# Editing a minibinder against a Conidiobolus coronatus C2 domain-containing protein

The target was a C2 domain-containing protein from Conidiobolus coronatus.

Target sequence: MTKILVDVIAARNLKGEDGLLGKNDPYLQLKVGNMLTGQKHKTKTHKNVGSQVDFGESFEFDVHENDDLKVRLYDDDTIMDDKIGEAKIPLRGLFEHGQLQSWFPLGEGSKCNGEVLLNIHT

Starting binder: QKKEKKEKKKAKLFYEAYLKYAKTREEKEEFARNAFLNAQNLPENSPFYDFYLSLFFEIQKILQ

Modelled complex:
């Protein structure tokens, strides 16, 4: 296992509910591993956000080379959180290059509902 | 099989379009986004999963 840092920098081009006007209360959930050995972190919720948000949070994970980082952006709702989009990011490229920094698309099927800027490093 | 042949044609057209049309930073970013999403919508055992992911990371490296 290797320790990595995931810097959650920002999200952009976020779709509103049903792609229309409205504000979201986004937070990002990050997971590595399965349900038994899994590590989970989430950012704080940012209230009343339009199409862009700055997170500025960092999280540590213990990972194996063949692990995936799974991220989901949620709209924090009083009754039930709504998933805005998700990405599965293979970490094997990280171990080849030492760092991955990209705007990762947050998908809902074939739709892109926004992007998250992550810096993932050893 | 018909499904795999269809996916191969899509992947070839995507790569050819990338080489021909991805000239600006913004155009490269769009192809990278679409490559990542194409991978996410394929089974991990698809021969095209790694093709699209490798292309995504190749484009991201160019954009650094």
């Amino acid at each position: 296992m290797t320790k990595i840092l995931v810097d959650v920098i920002a999200a952009r081009n976020l779709k509103g509910e049903d792609g229309l006007l409205g504000k979201n209360d986004p937070y990002l959930q990050l997971k590595v591993g399965n349900m038994l050995t899994g590590q989970k972190h989430k950012t704080k919720t940012h209230k009343n956000v339009g199409s862009q948000v700055d997170f500025g949070e960092s999280f540590e994970f213990d990972v194996h080379e063949n692990d995936d980082l799974k991220v989901r952006l949620y709209d924090d709702d009083t009754i039930m959180d709504d998933k805005i989009g998700e990405a599965k990011i293979p970490l094997r490229g990280l171990f080849e290059h030492g760092q991955l920094q990209s705007w990762f698309p947050l998908g809902e099927g074939s739709k892109c509902n926004g992007e998250v800027l992550l810096n993932i490093h050893t | 099989q018909k499904k795999e042949k269809k996916e191969k044609k899509k992947a070839k057209l995507f790569y050819e379009a990338y080489l021909k049309y991805a000239k600006t930073r913004e155009e490269k970013e769009e192809f990278a986004r679409n490559a990542f999403l194409n991978a996410q919508n394929l089974p991990e055992n698809s021969p095209f999963y790694d093709f699209y992911l490798s292309l995504f990371f190749e484009i991201q490296k160019i954009l650094q």

All structures and binding effects here were computed, and only experiments could confirm them.

## Helix 2 and helix 3

The first step, K8E+R33K+N41A+K61R, was predicted to stabilize the complex and became the incumbent. On binder helix 2, Arg33 had formed a salt bridge with target Glu115 but sat near the like-charged Arg12. Lys33 dropped both interactions, stayed against target Pro105 and added Cys112. Ala41 gave up a hydrogen bond to the target's Gly109 backbone, while position 8 had no steady contact either way. On helix 3, Arg61 newly packed against and hydrogen-bonded to target His97. That contact and the relief of repulsion may both have helped, but their effects could not be separated.

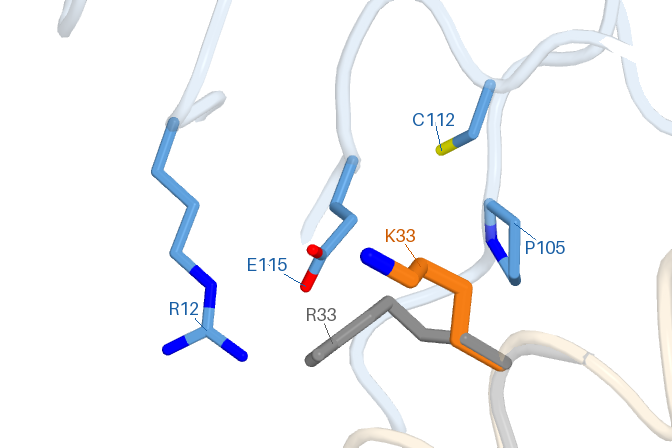
R33K near target Arg12, Pro105, Cys112 and Glu115, with the old side chain gray, the new one orange and target residues blue. In every panel, a dashed line is a polar contact in that particular model; the description keeps to bonds found in a majority of the models.

L53M left computed binding about level and was not kept. Both hydrophobic side chains covered target Pro90 from helix 3, and added packing elsewhere, including binder Phe36 against target Ile89, brought no clear benefit.

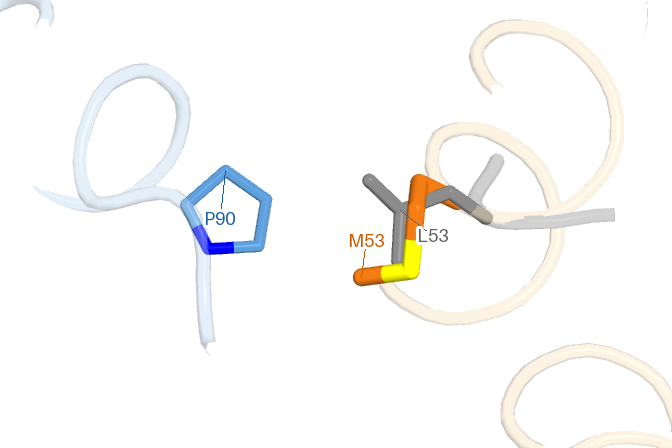
L53M beside target Pro90.

With Q60I, the binder was predicted to bind worse. Gln60 had hydrogen-bonded to target Ser102, whereas isoleucine could only pack against it and Leu100. Putting a bulky, branched group beside a hydroxyl it could not bond with was probably a poor trade.

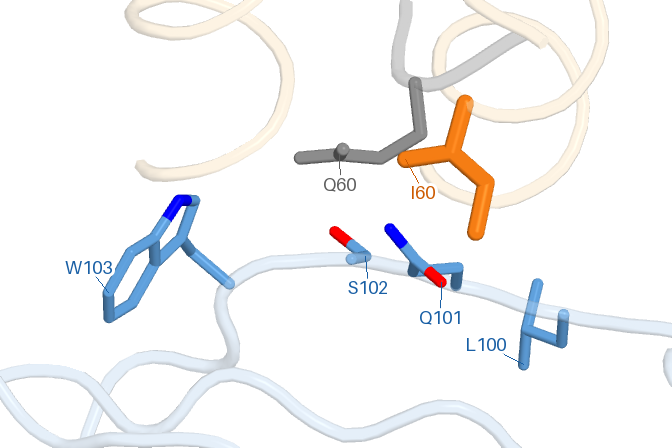
Q60I along target Leu100 to Trp103.

## Away from the target surface

L13E+E27A came out far behind in the prediction, with no reliable placement on the target. Neither binder position had made steady target contact, so the contacts offered no explanation. A charge replacing Leu13 might have disturbed the packing of helix 1 within the binder.

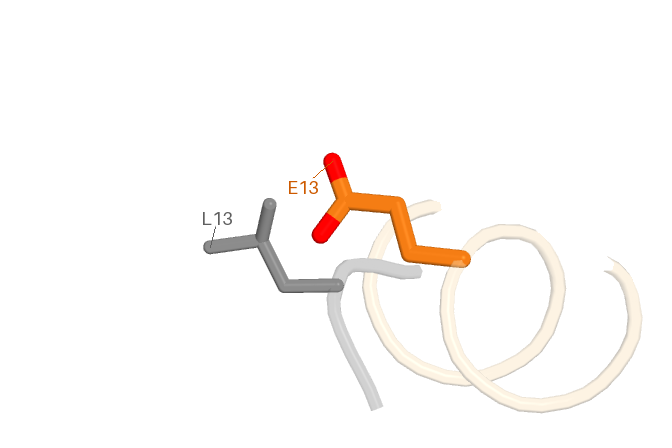
L13E, with no target residue close enough to draw.

## The hydrophobic face and its rim

Computed binding fell sharply with Y49H+F57L, and the binder's position became uncertain. On helix 3, Phe57 had rested against target Leu100, while Tyr49 only grazed Pro90. Leucine kept the hydrophobic character at 57, so the ring's size or shape may have mattered, unless the loss came from Tyr49.

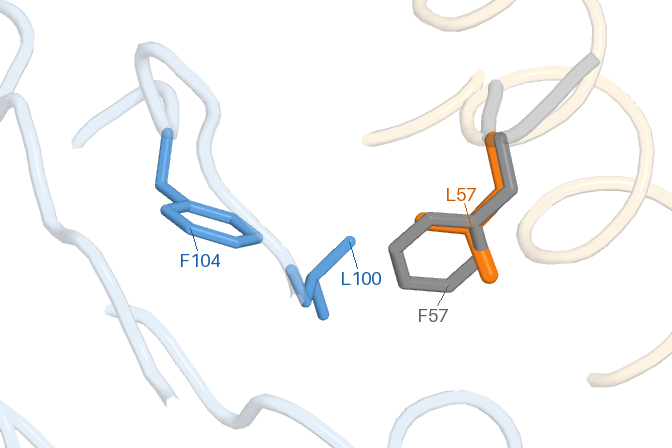
F57L near target Leu100 and Phe104.

Y49R+F57V was likewise predicted to bind far more weakly, with no trustworthy binding mode. Valine had still less reach toward target Leu100, and arginine put a charge near Pro90. Because both aromatics changed again, neither could be blamed alone.

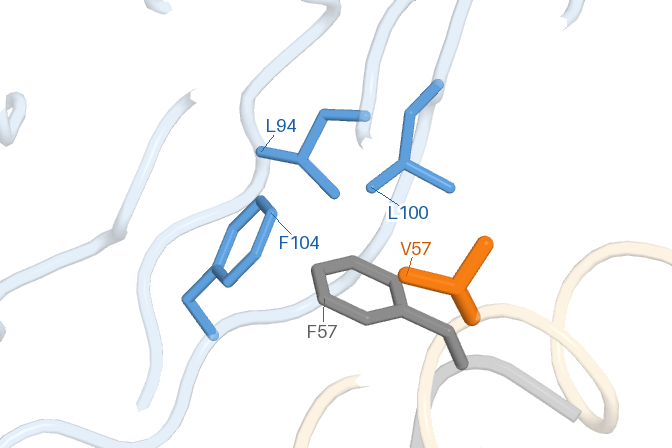
F57V near target Leu94, Leu100 and Phe104.

The next step, L37N+Y49N+Q60R+R61M, was predicted to destabilize the complex greatly, leaving no dependable arrangement to inspect. The edits replaced Leu37, which had covered target Pro105 and Cys112, with a polar residue. They also removed Tyr49's ring and the side chains that had hydrogen-bonded to target Ser102 and His97. Any of these losses could have contributed.

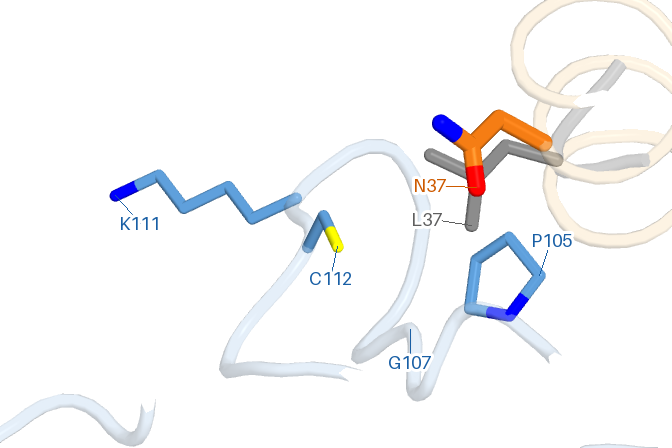
L37N near target Pro105, Gly107, Lys111 and Cys112.

L37Q+Q40A+E44Y+F57H also finished far behind in the prediction and could not be placed with confidence. Binder Gln40 had hydrogen-bonded to the backbone of target Lys88, and Glu44 had paired with its charge. Alanine and tyrosine could not reproduce those interactions, and the hydrophobic contacts at 37 and 57 turned more polar at the same time.

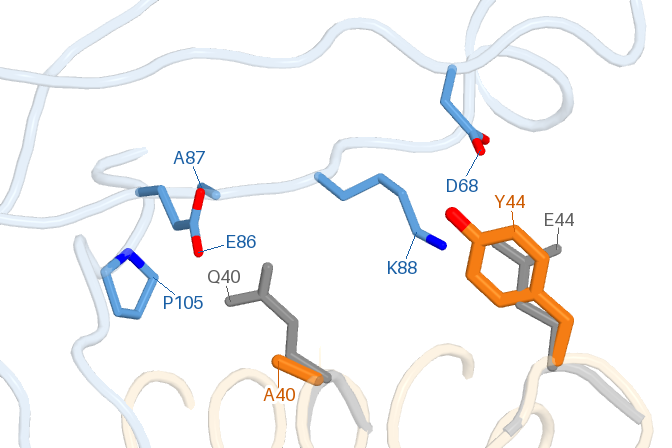
E44Y and Q40A near target Asp68, Ala87 and Lys88, with the variant laid onto the earlier design's pose.

For F36M+Q64M, computed binding went down steeply and no convincing complex emerged. Binder Phe36 had lain against target Ala87, Phe104 and Pro105, whereas the terminal Gln64 merely brushed Gln101. The ring was the likelier loss, since a flexible methionine would cover such a patch differently. All these variants were discarded.

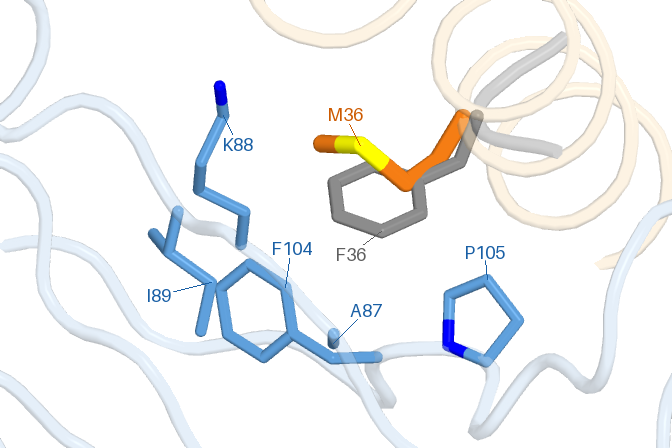
F36M among target Ala87, Lys88, Ile89, Phe104 and Pro105.

## The loop at Lys88 and the face of helix 3

E44D+L53M was predicted to bind better and became the incumbent. In the binder's loop, Asp44 kept the salt bridge with target Lys88 and, in this model, escaped Glu44's closeness to the acidic target Asp68. Met53 stayed on target Pro90, where binder Phe57 joined it, and binder Phe36 reached target Ile89. Since L53M alone had been neutral, the gain probably came from the shorter acid or from the pairing.

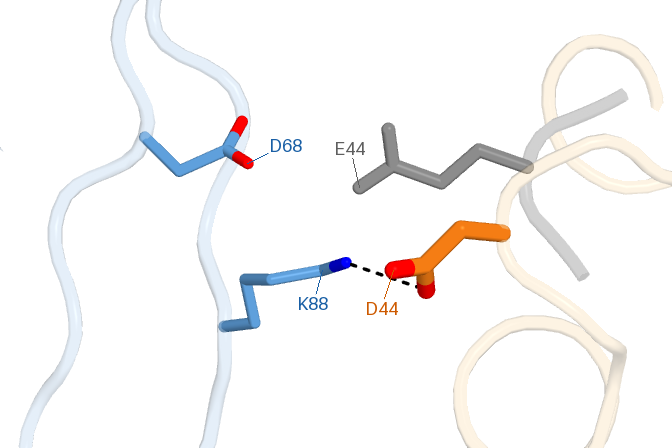
E44D beside target Asp68 and Lys88.

E27A+Q60I made little difference to computed binding, so the incumbent stayed. Ile60 again traded the hydrogen bond with target Ser102 for packing on Leu100 and Ser102, and position 27 remained out of contact. The contacts did not show why the earlier penalty vanished. The tolerance of E27A here did suggest that L13E had driven that earlier collapse.

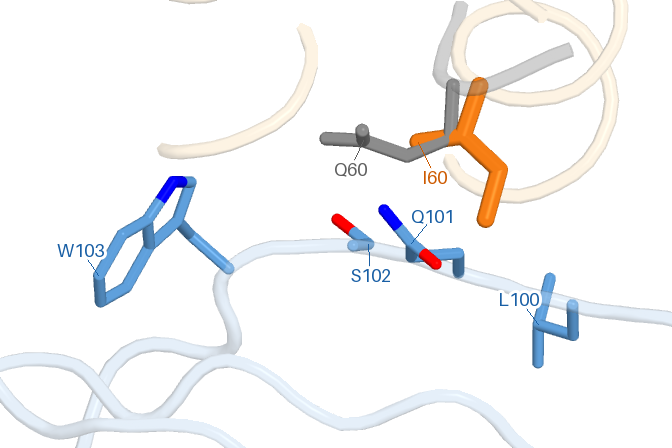
Q60I, made together with E27A, along target Leu100 to Trp103.

Q60A alone was predicted to bind more tightly and was carried forward. Alanine lost the hydrogen bond to target Ser102 but touched Leu100, and binder Gln64 now settled against Leu100 too. The bond was evidently dispensable. A small, helix-friendly residue may have let the end of helix 3 fit more snugly than glutamine or isoleucine did.

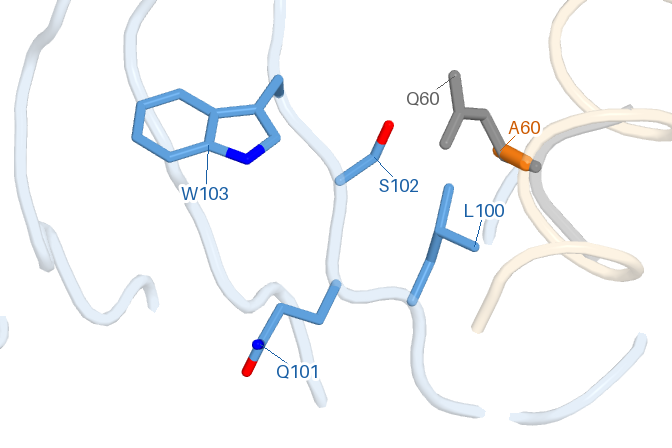
Q60A along target Leu100 to Trp103.

## Around the target's Gly109 loop

E27A+D50R came out ahead in the prediction and became the incumbent. Neither position held a steady target contact before or after, although Asp50 had paired with target Arg92 in the starting design. Elsewhere, binder Leu37 gained packing on target Gly107 and Glu108, plus a backbone-to-backbone hydrogen bond with Gly109. The benefit therefore looked indirect, perhaps through a shift in pose or overall charge.

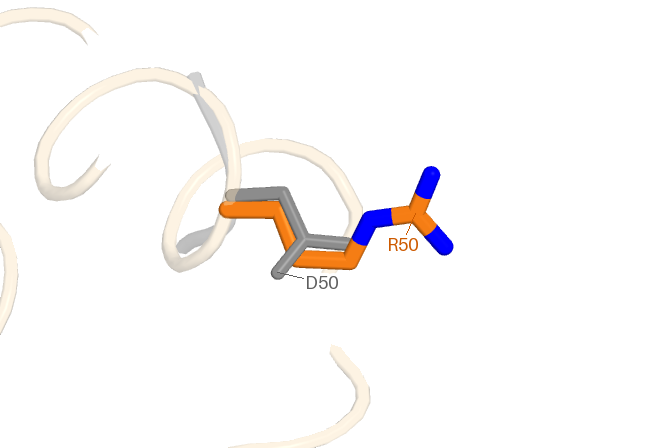
D50R, with no target residue close enough to draw.

K12L+A41Q+A60P+R61K was predicted to bind far worse. Pro60 lost contact with target Leu100, and Lys61 only skimmed His97. Gln41 made glancing contact with the target loop, and position 12 stayed clear of the target. Binder Leu37 lost its new loop contacts, while added packing by binder Asp44 and Tyr49 around target Lys88 did not compensate. Proline, which disrupts helical hydrogen bonding, was a plausible culprit, though it was not tested alone.

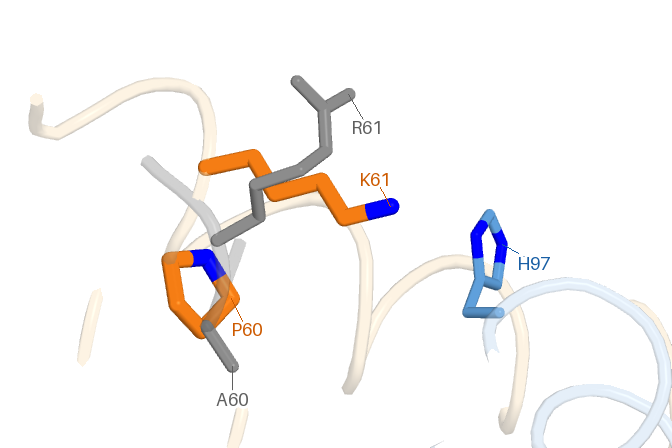
R61K and A60P near target His97, with the old binder laid onto the new pose.

K33G+L37I sent computed binding far down. Gly33 lost target Cys112 and hardly reached Pro105. Ile37 retained only Pro105, giving up Leu37's hold on target Gly107, Glu108, Gly109 and Cys112, and binder Gln40 came off Glu108. Isoleucine's branching near the backbone may have fitted poorly, and glycine may also have loosened helix 2.

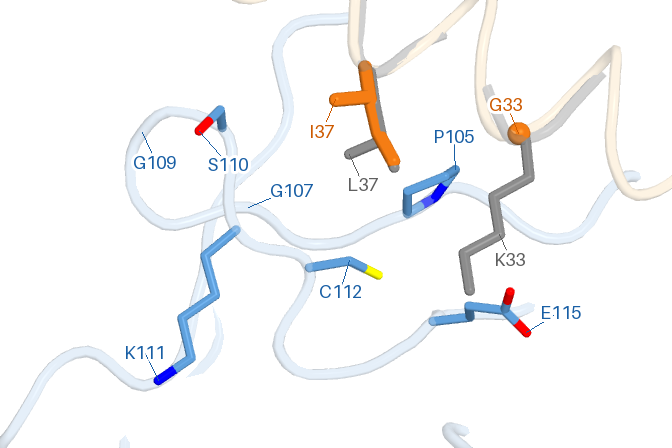
L37I and K33G near target Pro105, Gly107, Gly109 and Cys112.

## Both helices across the target's strands

Q40N+M53I was predicted to destabilize the complex. Asn40 kept the hydrogen bond to the target's Lys88 backbone, and Ile53 still covered Pro90. However, the shorter amide no longer reached target Glu108, and binder Leu37 again lost its added loop contacts. Preserving the nearest interactions was apparently not enough.

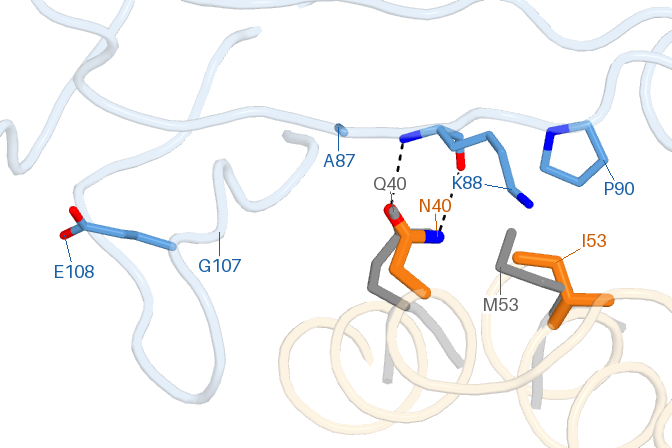
Q40N and M53I near target Lys88, Pro90, Gly107 and Glu108.

A41G+A60I was predicted to bind more weakly, despite a new salt bridge between binder Lys33 and target Glu115. Gly41 only brushed target Glu108, and Ile60 packed against Ser102 as well as Leu100. The result fitted a preference for a small residue at 60, although glycine's helix-weakening tendency could also have contributed.

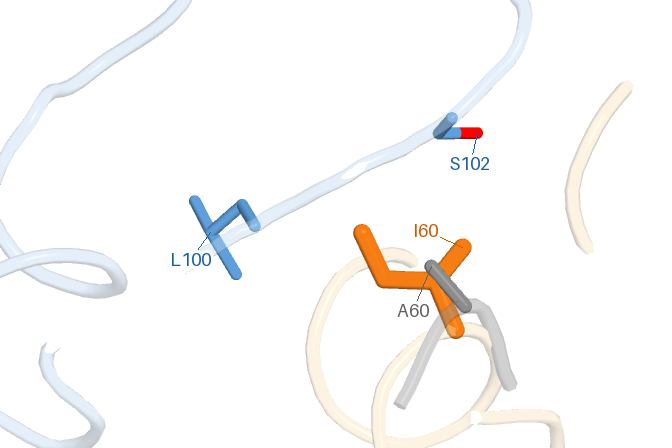
A60I beside target Leu100 and Ser102.

## What the target wants from a binder

The best design was the incumbent established by E27A+D50R, carrying K8E+E27A+R33K+N41A+E44D+D50R+L53M+Q60A+K61R. It was predicted to bind far better than the start, with a confidently modelled interface.

Final binder: QKKEKKEEKKAKLFYEAYLKYAKTREAKEEFAKNAFLNAQALPDNSPFYRFYMSLFFEIARILQ

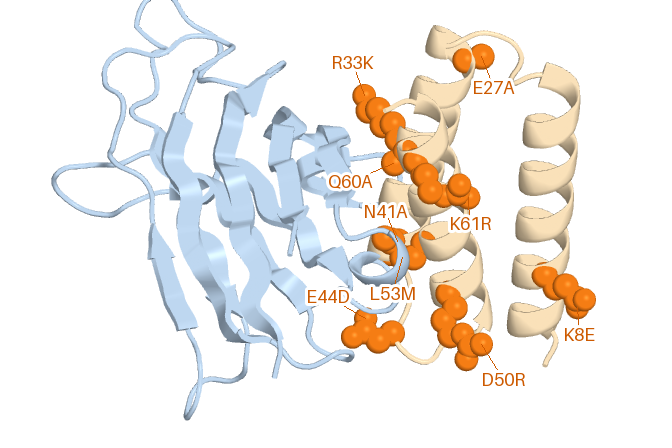
The final complex, with the target pale blue, the binder pale orange and side chains that differ from the start as orange spheres.

The predictions favored broad hydrophobic coverage of the target's strands. On helix 2, that meant aromatic Phe36 over target Ala87, Ile89, Phe104 and Pro105, with Leu37 and Lys33 against Pro105 and Cys112, and Leu37 extending to the Gly109 loop. On helix 3, it meant methionine or leucine at 53 on target Pro90, Phe56 on Phe104, Phe57 across Pro90, Leu94 and Leu100, and a small alanine at 60.

Around the rim, they favored Gln40 reaching the target's Lys88 backbone and Glu108, Arg61 against target His97, and a short acid at 44 paired with target Lys88, although Asp44 still lay near target Asp68 in the final model.

The changes to avoid, mostly inferred from combined edits, were replacing Phe36, Tyr49 or Phe57, putting polar residues or isoleucine at 37, shortening Gln40, enlarging Ala60, charging position 13, and placing glycine or proline in the contact helices.